# Changing an antibody Fv against a histidine kinase domain

The binder covered a largely helical surface, where exposed leucines lay among polar and acidic side chains, on the dimerisation/phosphoacceptor domain-containing protein of a *Mucilaginibacter* signal transduction histidine kinase. All structures and binding outcomes here were computed, not measured.

Target: MKSPAKDKTKANSPGKTSDDTLRTLKHDINNQLSNILLALEQLRYEIPDASEDCTFYLESISLSTKKINALLKETE

Starting Fv: VH: EVKLEESGGGLVQPGGSMKLSCVASGITISLVVTSWVRQSPEKGLEWVAEIEHAFGGSATHYAASVKGRFTISRDDSKSSVYLQMNNLRPEDTGIYYCTTGGVPVPGFAYWGQGTSLTVSS VL: DIVLTQSPASLAVSLGQRATISCRASESLFYADENLLNWFQQRPGQPPKLLIYAASKLYSGVPARFSGSGSGTDFSLNIHPMEEDDTAMYFCQQDYKLPYTFGGGTKLEIK

A model of the two together, with the target as the first chain:
């Protein structure tokens, strides 16, 4: 389920503004970032004896994902 | 394995209050949208309320029929979502399901078994 | 609010044959190259179970005999071949905009 930014319209619908488009894009990006973290969580359950390198890469993806969210918040 | 378990339903008089709980395991609830959806013979399936994932600011939204009376909330440390229902009406009667998103769908991927609410004199 | 109208309300299909259930939306559900319509199965006494998302994409664990099609306002769920376990209620649901809404349901039975 999506926030008020989920009031989706066609890209070339009359009355849609560039501010509405950007807000919708930021919301959609945050949805994907949340999906990435959820997928990483589920993946950890599937590899309980992960090597140090594997654990490092999983953590690195998680940190990069959180940093992208922080950068998006700075534009608000 | 993702599991959602609702509780807190029962019989209540009109004007009364009730709090529903949903406990999640196998999933981090701050990463998914969680909704309450109710079902009755008269109205079928009705979306009631949602709370967004943390990246979406944990924003809440409500169906018009419950806005001002119902409050959804989430406690990440208890892996739980709640629905506080005040000023209950007979038309709020139904089975209440807790439901969450899952990869790759934003919502309604996982469902609990439901908890029954009856609002009657 | 977006109204989803399902037809037929009830359908009986012989084992091995094709069942087709229709859903019509009161406005287009198309967004960002996807049609935001989902299909659910509900057996008696059970919660809904997600079958199809984005009109045509099969959710994890769902048998390939389920398929979805359509775009804009007109959508279909197909089941072929029909099996005994497919006796249930079927609902379409839109997540295009708030409030999210469900169709009235179609009861599917074996002849």
């Amino acid at each position: 389920m999506k926030s008020p930014a989920k009031d989706k319209t066609k890209a070339n619908s009359p009355g849609k503004t560039s501010d509405d488009t950007l807000r919708t894009l930021k919301h959609d990006i945050n949805n994907q970032l949340s999906n990435i973290l959820l997928a990483l969580e589920q993946l950890r359950y599937e590899i309980p004896d992960a090597s140090e390198d594997c654990t490092f890469y999983l953590e690195s993806i998680s940190l990069s994902t959180k940093k992208i969210n922080a950068l998006l918040k700075e534009t608000e | 394995e993702v599991k959602l378990e609702e509780s807190g339903g029962g019989l209540v008089q009109p004007g009364g209050s009730m709090k529903l709980s949903c406990v999640a395991s196998g999933i981090t609830i701050s990463l998914v949208v969680t909704s309450w959806v109710r079902q009755s013979p008269e109205k079928g399936l009705e979306w009631v309320a949602e709370i967004e994932h943390a990246f979406g600011g944990s924003a809440t939204h409500y169906a018009a029929s419950v806005k001002g009376r119902f409050t959804i909330s989430r406690d990440d440390s208890k892996s739980s979502v709640y629905l506080q229902m005040n000023n209950l009406r007979p038309e709020d009667t139904g089975i209440y399901y807790c439901t969450t998103g899952g990869v790759p769908v934003p919502g309604f991927a996982y469902w609990g078994q439901g908890t029954s609410l009856t609002v009657s004199s | 609010d977006i109204v989803l109208t399902q037809s037929p309300a009830s359908l009986a299909v012989s084992l091995g044959q094709r069942a087709t259930i229709s859903c019509r939306a009161s406005e287009s559900l198309f967004y960002a190259d996807e049609n935001l319509l989902n299909w659910f199965q509900q057996r008696p006494g059970q919660p809904p179970k997600l079958l199809i998302y984005a009109a045509s994409k099969l959710y994890s664990g769902v048998p390939a005999r389920f398929s979805g099609s359509g775009s804009g306002t007109d959508f279909s769920l197909n089941i072929h071949p029909m099996e005994e376990d497919d006796t249930a209620m079927y609902f379409c649901q839109q997540d295009y905009k708030l409030p999210y809404t469900f169709g009235g349901g179609t009861k599917l039975e074996i002849k």

Numbering is sequential along each chain. Binder residues carry VH or VL; unprefixed residues belong to the target.

Initially, CDR-H1 lay along S34, L37, L38, E41 and Q42. CDR-H2 reached N30, N31, L33 and N69, CDR-H3 covered L38 and A39, and CDR-L1 met D28. Each trial altered the best design so far, called the parent.

## Trial 1: VH F55M and VL Y31L

VH F55M with VL Y31L left a much weaker predicted binder. In the parent, VH F55 rested against N30, L33, S34, L37 and N69, while VL Y31 hydrogen-bonded to D28, which a leucine side chain cannot do. No reliable pose emerged, so neither change could be singled out.

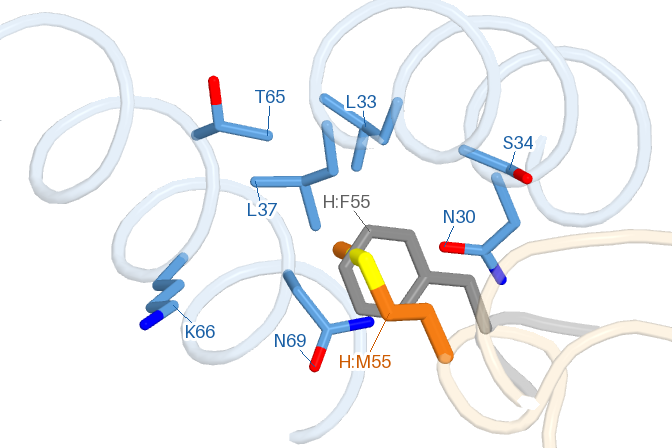
VH F55M near L33, L37 and N69, with the old side chain gray, the new one orange and target residues blue. Only one of the repeated predictions is pictured each time, with dashes for its possible hydrogen bonds; a bond that most other predictions lack is treated as absent in the text.

## Trial 2: VH V32P and VH E52D

VH V32P and VH E52D rendered the model far less sticky toward the target. VH V32 had leaned on L38, whereas VH E52 only grazed K2 and H27. Proline may have distorted CDR-H1, but without a dependable pose the cause remained open.

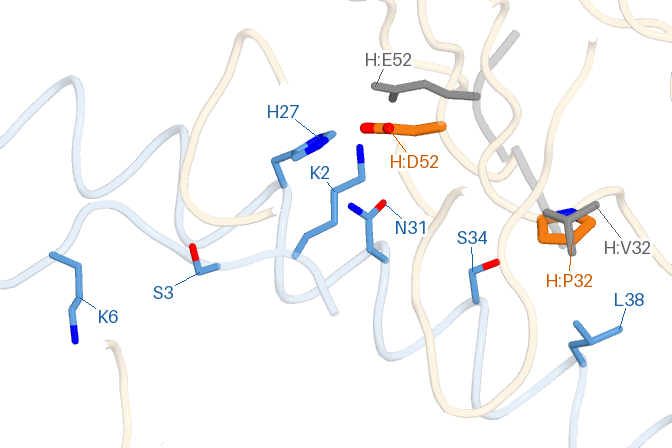
VH E52D and VH V32P with H27, N31, S34 and L38.

## Trial 3: VH G26K and VL S28T

Modeling suggested that, upon VH G26K and VL S28T, the binder gained affinity. VH K26 kept glycine's backbone hydrogen bond to Q42 and added packing against Y45, plausibly through lysine's long hydrocarbon stem. VL position 28 made no lasting contact either way. Both changes were carried forward.

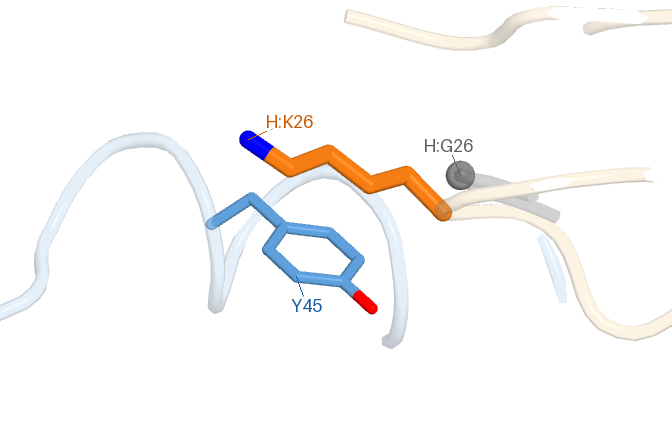
VH G26K beside Y45.

## Trial 4: VH E52R and VL Y31R

With VH E52R and VL Y31R, predicted affinity improved over the parent. VH position 52 traded a salt bridge with K6 for a hydrogen bond to N31. VL position 31, by then resting on K8, moved to pack against T24 and pair with D28, a natural partner for arginine.

The pose shifted: VH H53 reached N30 and VH F55 reached T65 and K66, while VH K26 left Q42 and Y45 and VH I27 left L38. The new grip apparently outweighed these losses, and both arginines were kept.

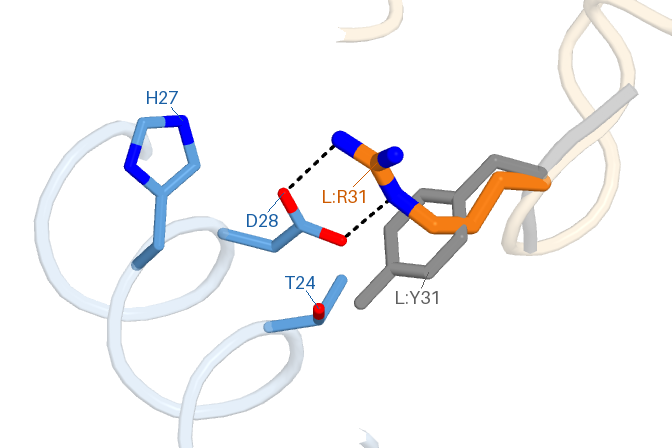
VL Y31R near T24, H27 and D28, with the old binder laid onto the new pose.

## Trial 5: VH T28I and VL R31Q

VH T28I and VL R31Q likely made the binder much looser than the parent. Isoleucine lacked the hydroxyl with which VH T28 could bond to E41, and glutamine lacked the charge that paired VL R31 with D28. Either loss might have mattered; no trustworthy pose was obtained.

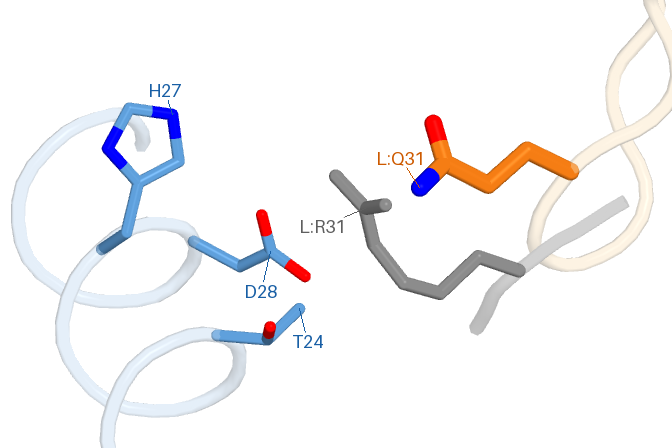
VL R31Q near T24, H27 and D28.

## Trial 6: VH G102S and VL A32Y

Once VH G102S and VL A32Y were made, the modeled interaction was severely undermined. VH S102 merely brushed N35 and L38, much as glycine had brushed L38. VL Y32 added packing on T24 and D28, and VH R52 engaged H27. However, VH F55 lost its backbone bond to N69 and VH P106 left N31, suggesting that the added bulk disturbed better contacts.

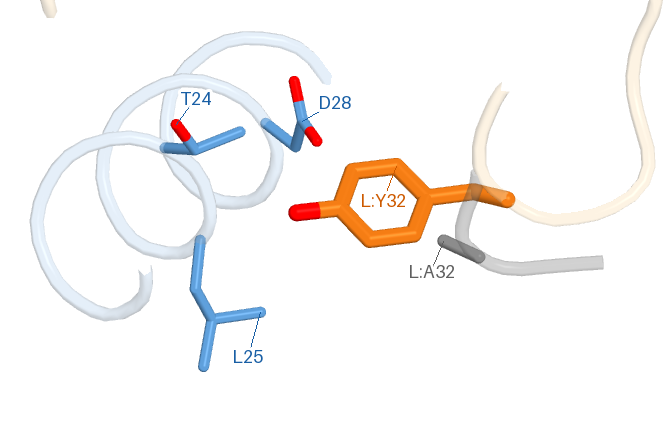
VL A32Y near T24, L25 and D28.

## Trial 7: VH F55I and VL R31S

VH F55I with VL R31S left a weaker predicted binder. In a shifted pose, the shorter, branched VH I55 no longer reached L33, T65 or K66 and lost the backbone bond to N30. VL S31 exchanged T24 and D28 for a hydrogen bond to K2. Fresh contacts with M1, K2 and H27 apparently did not compensate.

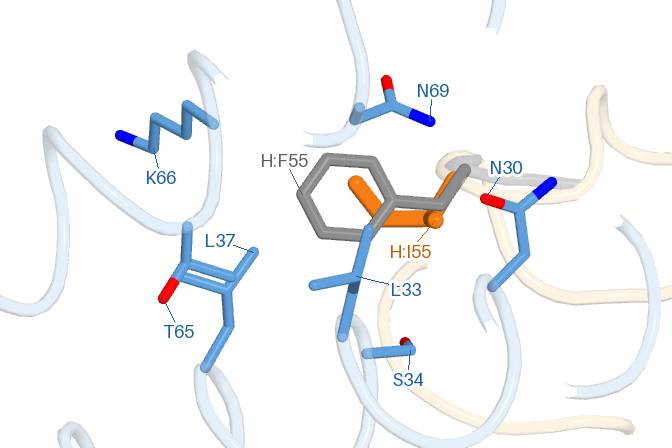
VH F55I among N30, L33, L37 and N69.

## Trial 8: VH F55M and VL K97S

VH F55M and VL K97S rendered the model stickier toward the target. VH M55 preserved the backbone bonds to N30 and N69 and packed against L33, S34, L37, K66 and N69, though no longer against N30 or T65. VL position 97 had no persistent contact before or after. Methionine's flexibility may have suited the site, but the contacts did not explain the gain.

Both changes were carried forward. VH F55M had fared very differently in trial 1, with another parent and another accompanying change.

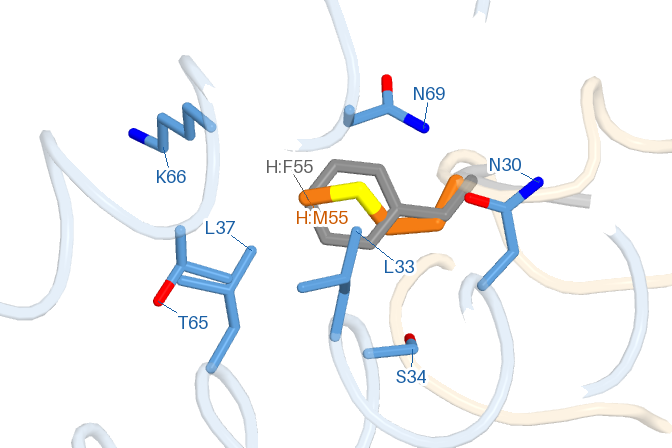
VH F55M among L33, S34, L37, K66 and N69.

## Trial 9: VH H53R and VL R31H

Modeling suggested that, upon VH H53R and VL R31H, the binder lost much affinity. It adopted a different pose. VH R53 still bonded to N31 and touched S34 but gave up N30. VL H31, shorter than arginine and mostly neutral, held neither T24 nor D28.

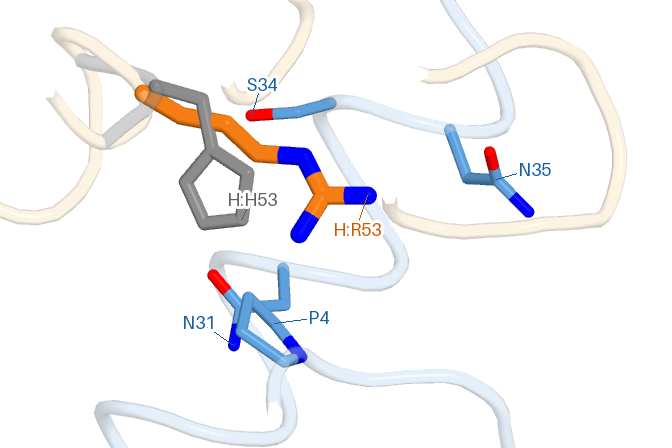
VH H53R near N31, S34 and N35, with the old binder laid onto the new pose.

## Trial 10: VH M55S and VL Y100F

With VH M55S and VL Y100F, predicted affinity fell far below the parent's. The pose shifted, and VL F100 met M1 where tyrosine had skimmed H27. VH S55 still hydrogen-bonded to N30 and N69 but abandoned L33, S34, L37 and K66. Polar bonds probably could not replace that packing.

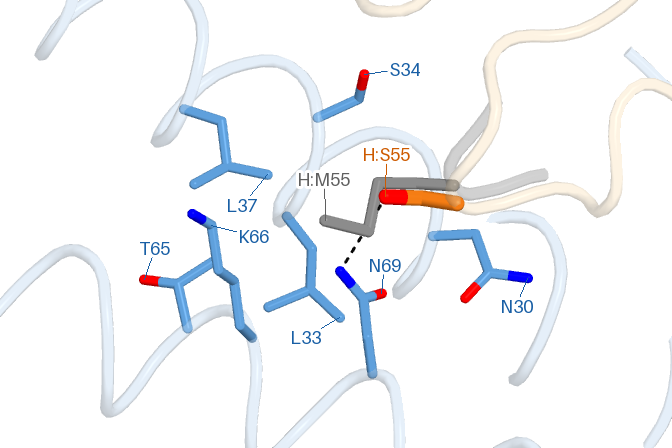
VH M55S among N30, L33, L37 and N69.

## Trial 11: VH L31T and VL S97R

VH L31T and VL S97R likely made the binder looser. VH T31 retained the backbone bond to S34 but lost leucine's packing on L37 and L38, although VH M55 gained N30 and T65. Since VL position 97 still made no stable contact, uncovering the target's leucines was the likelier cause.

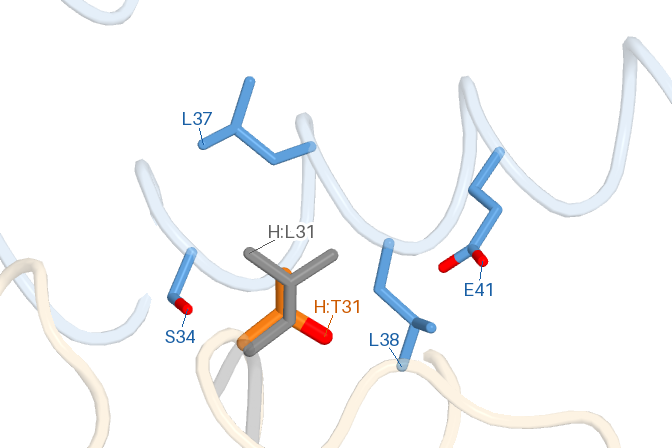
VH L31T beside S34, L37 and L38.

## Trial 12: VH M55H and VH P106H

Once VH M55H and VH P106H were made, the computed interaction was greatly weakened. VH H55 bonded to the backbone of N30 and S34 and still covered L33 and L37, but lost K66 and N69. VH H106 touched N31 as proline had, and CDR-H1 gained packing on L38. Releasing N69 or replacing a rigid proline may have been costly.

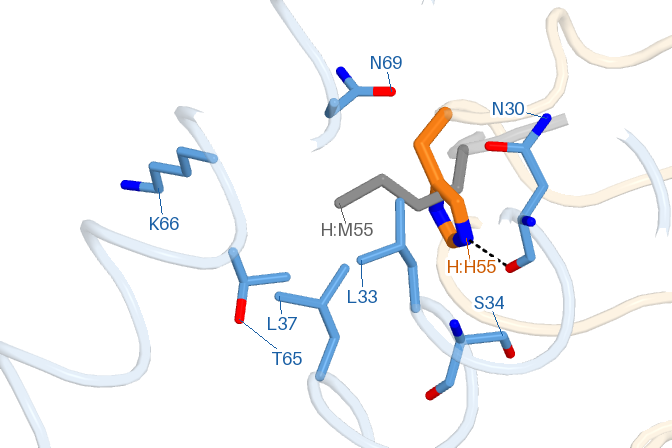
VH M55H among N30, S34, K66 and N69.

## Trial 13: VH R52K and VL R31T

VH R52K with VL R31T left a far weaker predicted binder. Neither new residue held the target, so positive charge alone did not preserve VH R52's bond to N31. As the pose shifted, CDR-H1 regained Q42, Y45 and L38, but VH H53 left N30, VH M55 lost its backbone bond to N69 and VH P106 left N31.

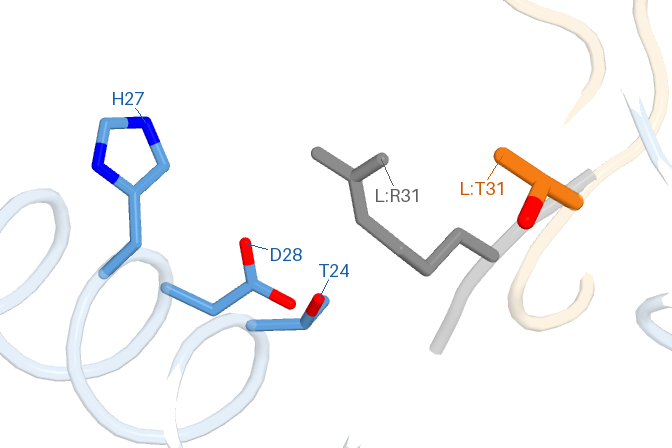
VL R31T near T24, H27 and D28.

## Trial 14: VH R52H and VL R31G

VH R52H and VL R31G rendered the model much less sticky. VH H52 only grazed H27, and VL G31 had no side chain to offer D28. The gains and losses of trial 13 recurred elsewhere, suggesting that the arginines together held the parent's pose.

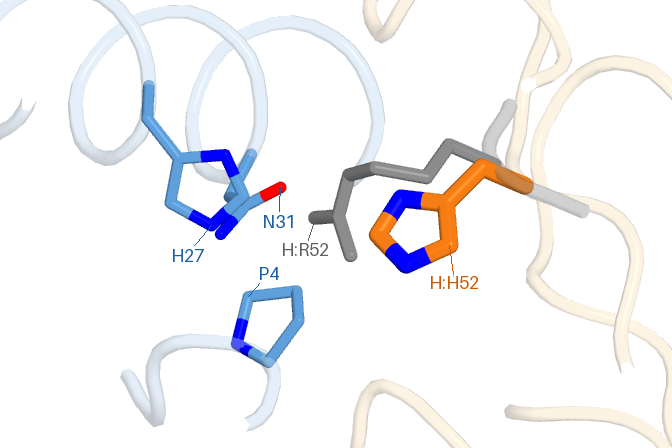
VH R52H near H27 and N31.

## Trial 15: VH M55F and VH P104F

Modeling suggested that, upon VH M55F and VH P104F, affinity dropped sharply. VH F104 formed a backbone bond to N35, which proline had scarcely touched. The pose shifted toward more CDR-H1 contact, while VH position 55 lost K66 and its bond to N69, VH P106 left N31 and VL R31 left T24. Because earlier parents had accommodated VH F55, the CDR-H3 change was the stronger suspect.

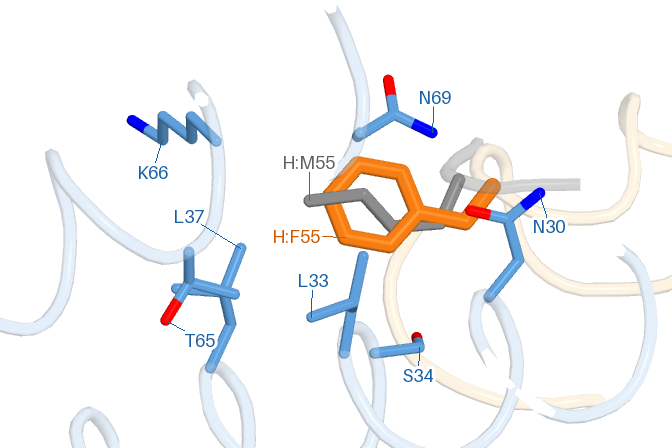
VH M55F among N30, L33, L37 and N69.

## Trial 16: VH R52N and VH G56S

With VH R52N and VH G56S, predicted affinity diminished greatly. Asparagine could hydrogen-bond but was presumably too short to reach N31, and VH S56, like glycine, made only glancing contact. The pose shifted, adding CDR-H1 contacts with L38 and E41 but separating VH P106 from N31.

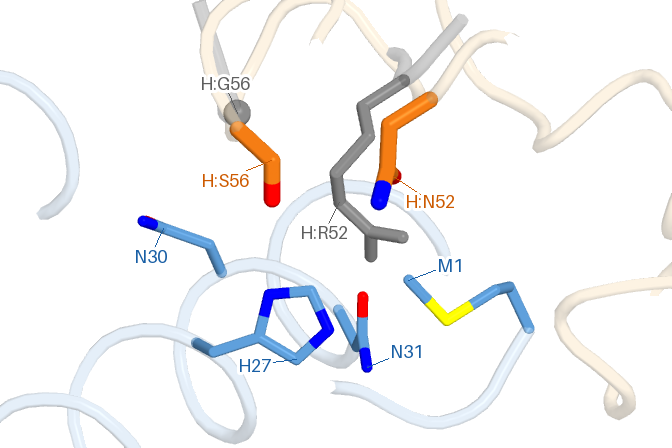
VH R52N and VH G56S near H27, N30 and N31.

## Trial 17: VH R52L and VH M55H

VH R52L and VH M55H likely made the binder far looser. Nonpolar VH L52 could not replace the bond to N31. VH H55 bonded to the backbone of N30 and S34, but lost methionine's packing on L37 and K66 and the bond to N69.

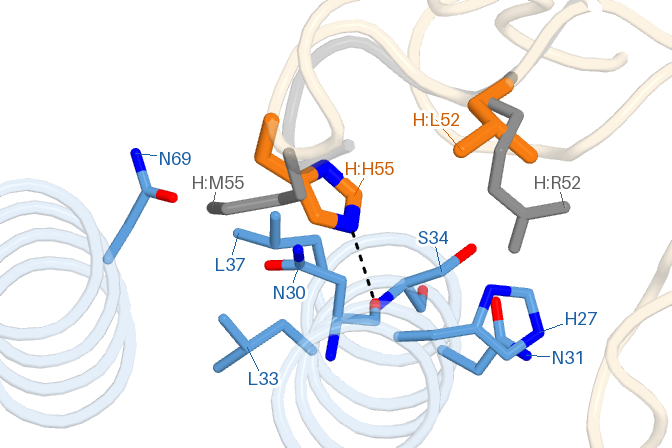
VH M55H and VH R52L with N30, N31, L37 and N69.

## The resulting design

The best design came from trial 8 and carried VH G26K, E52R and F55M with VL S28T, Y31R and K97S. It had a confidently modeled interface and was predicted to bind far better than the starting Fv.

Final Fv: VH: EVKLEESGGGLVQPGGSMKLSCVASKITISLVVTSWVRQSPEKGLEWVAEIRHAMGGSATHYAASVKGRFTISRDDSKSSVYLQMNNLRPEDTGIYYCTTGGVPVPGFAYWGQGTSLTVSS VL: DIVLTQSPASLAVSLGQRATISCRASETLFRADENLLNWFQQRPGQPPKLLIYAASKLYSGVPARFSGSGSGTDFSLNIHPMEEDDTAMYFCQQDYSLPYTFGGGTKLEIK

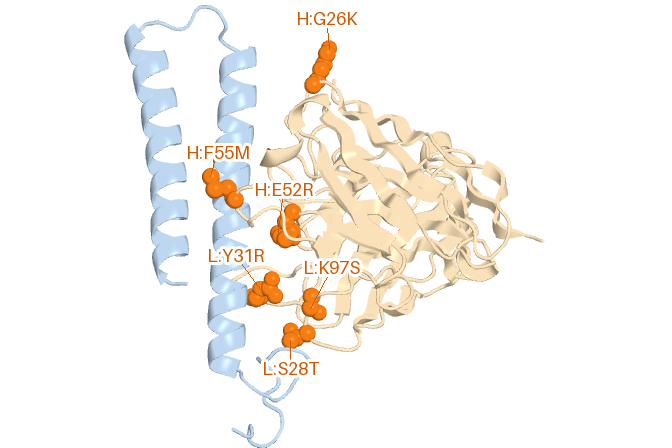
The final complex, with the target pale blue, the binder pale orange and side chains that differ from the start as orange spheres.

## What this target wants

Because changes came in pairs, individual preferences were inferences. The predictions favored long hydrogen-bonding cations at two positions: VL R31 against T24 and D28, and VH R52 at N31, supported by VH H53 and VH P106. They also favored hydrophobic cover, with methionine or phenylalanine at VH position 55 spanning L33, L37, K66 and N69, VH L31 on L37 and L38, and VH V103 on L38 and A39. The hydroxyl of VH T28 suited E41.

They disfavored replacing either arginine, putting short or polar side chains over the target's leucines, and adding bulk at VL position 32 or the CDR-H3 prolines. Extra CDR-H1 contact was not worth loosening the modeled hold on D28, N30, N31 and N69.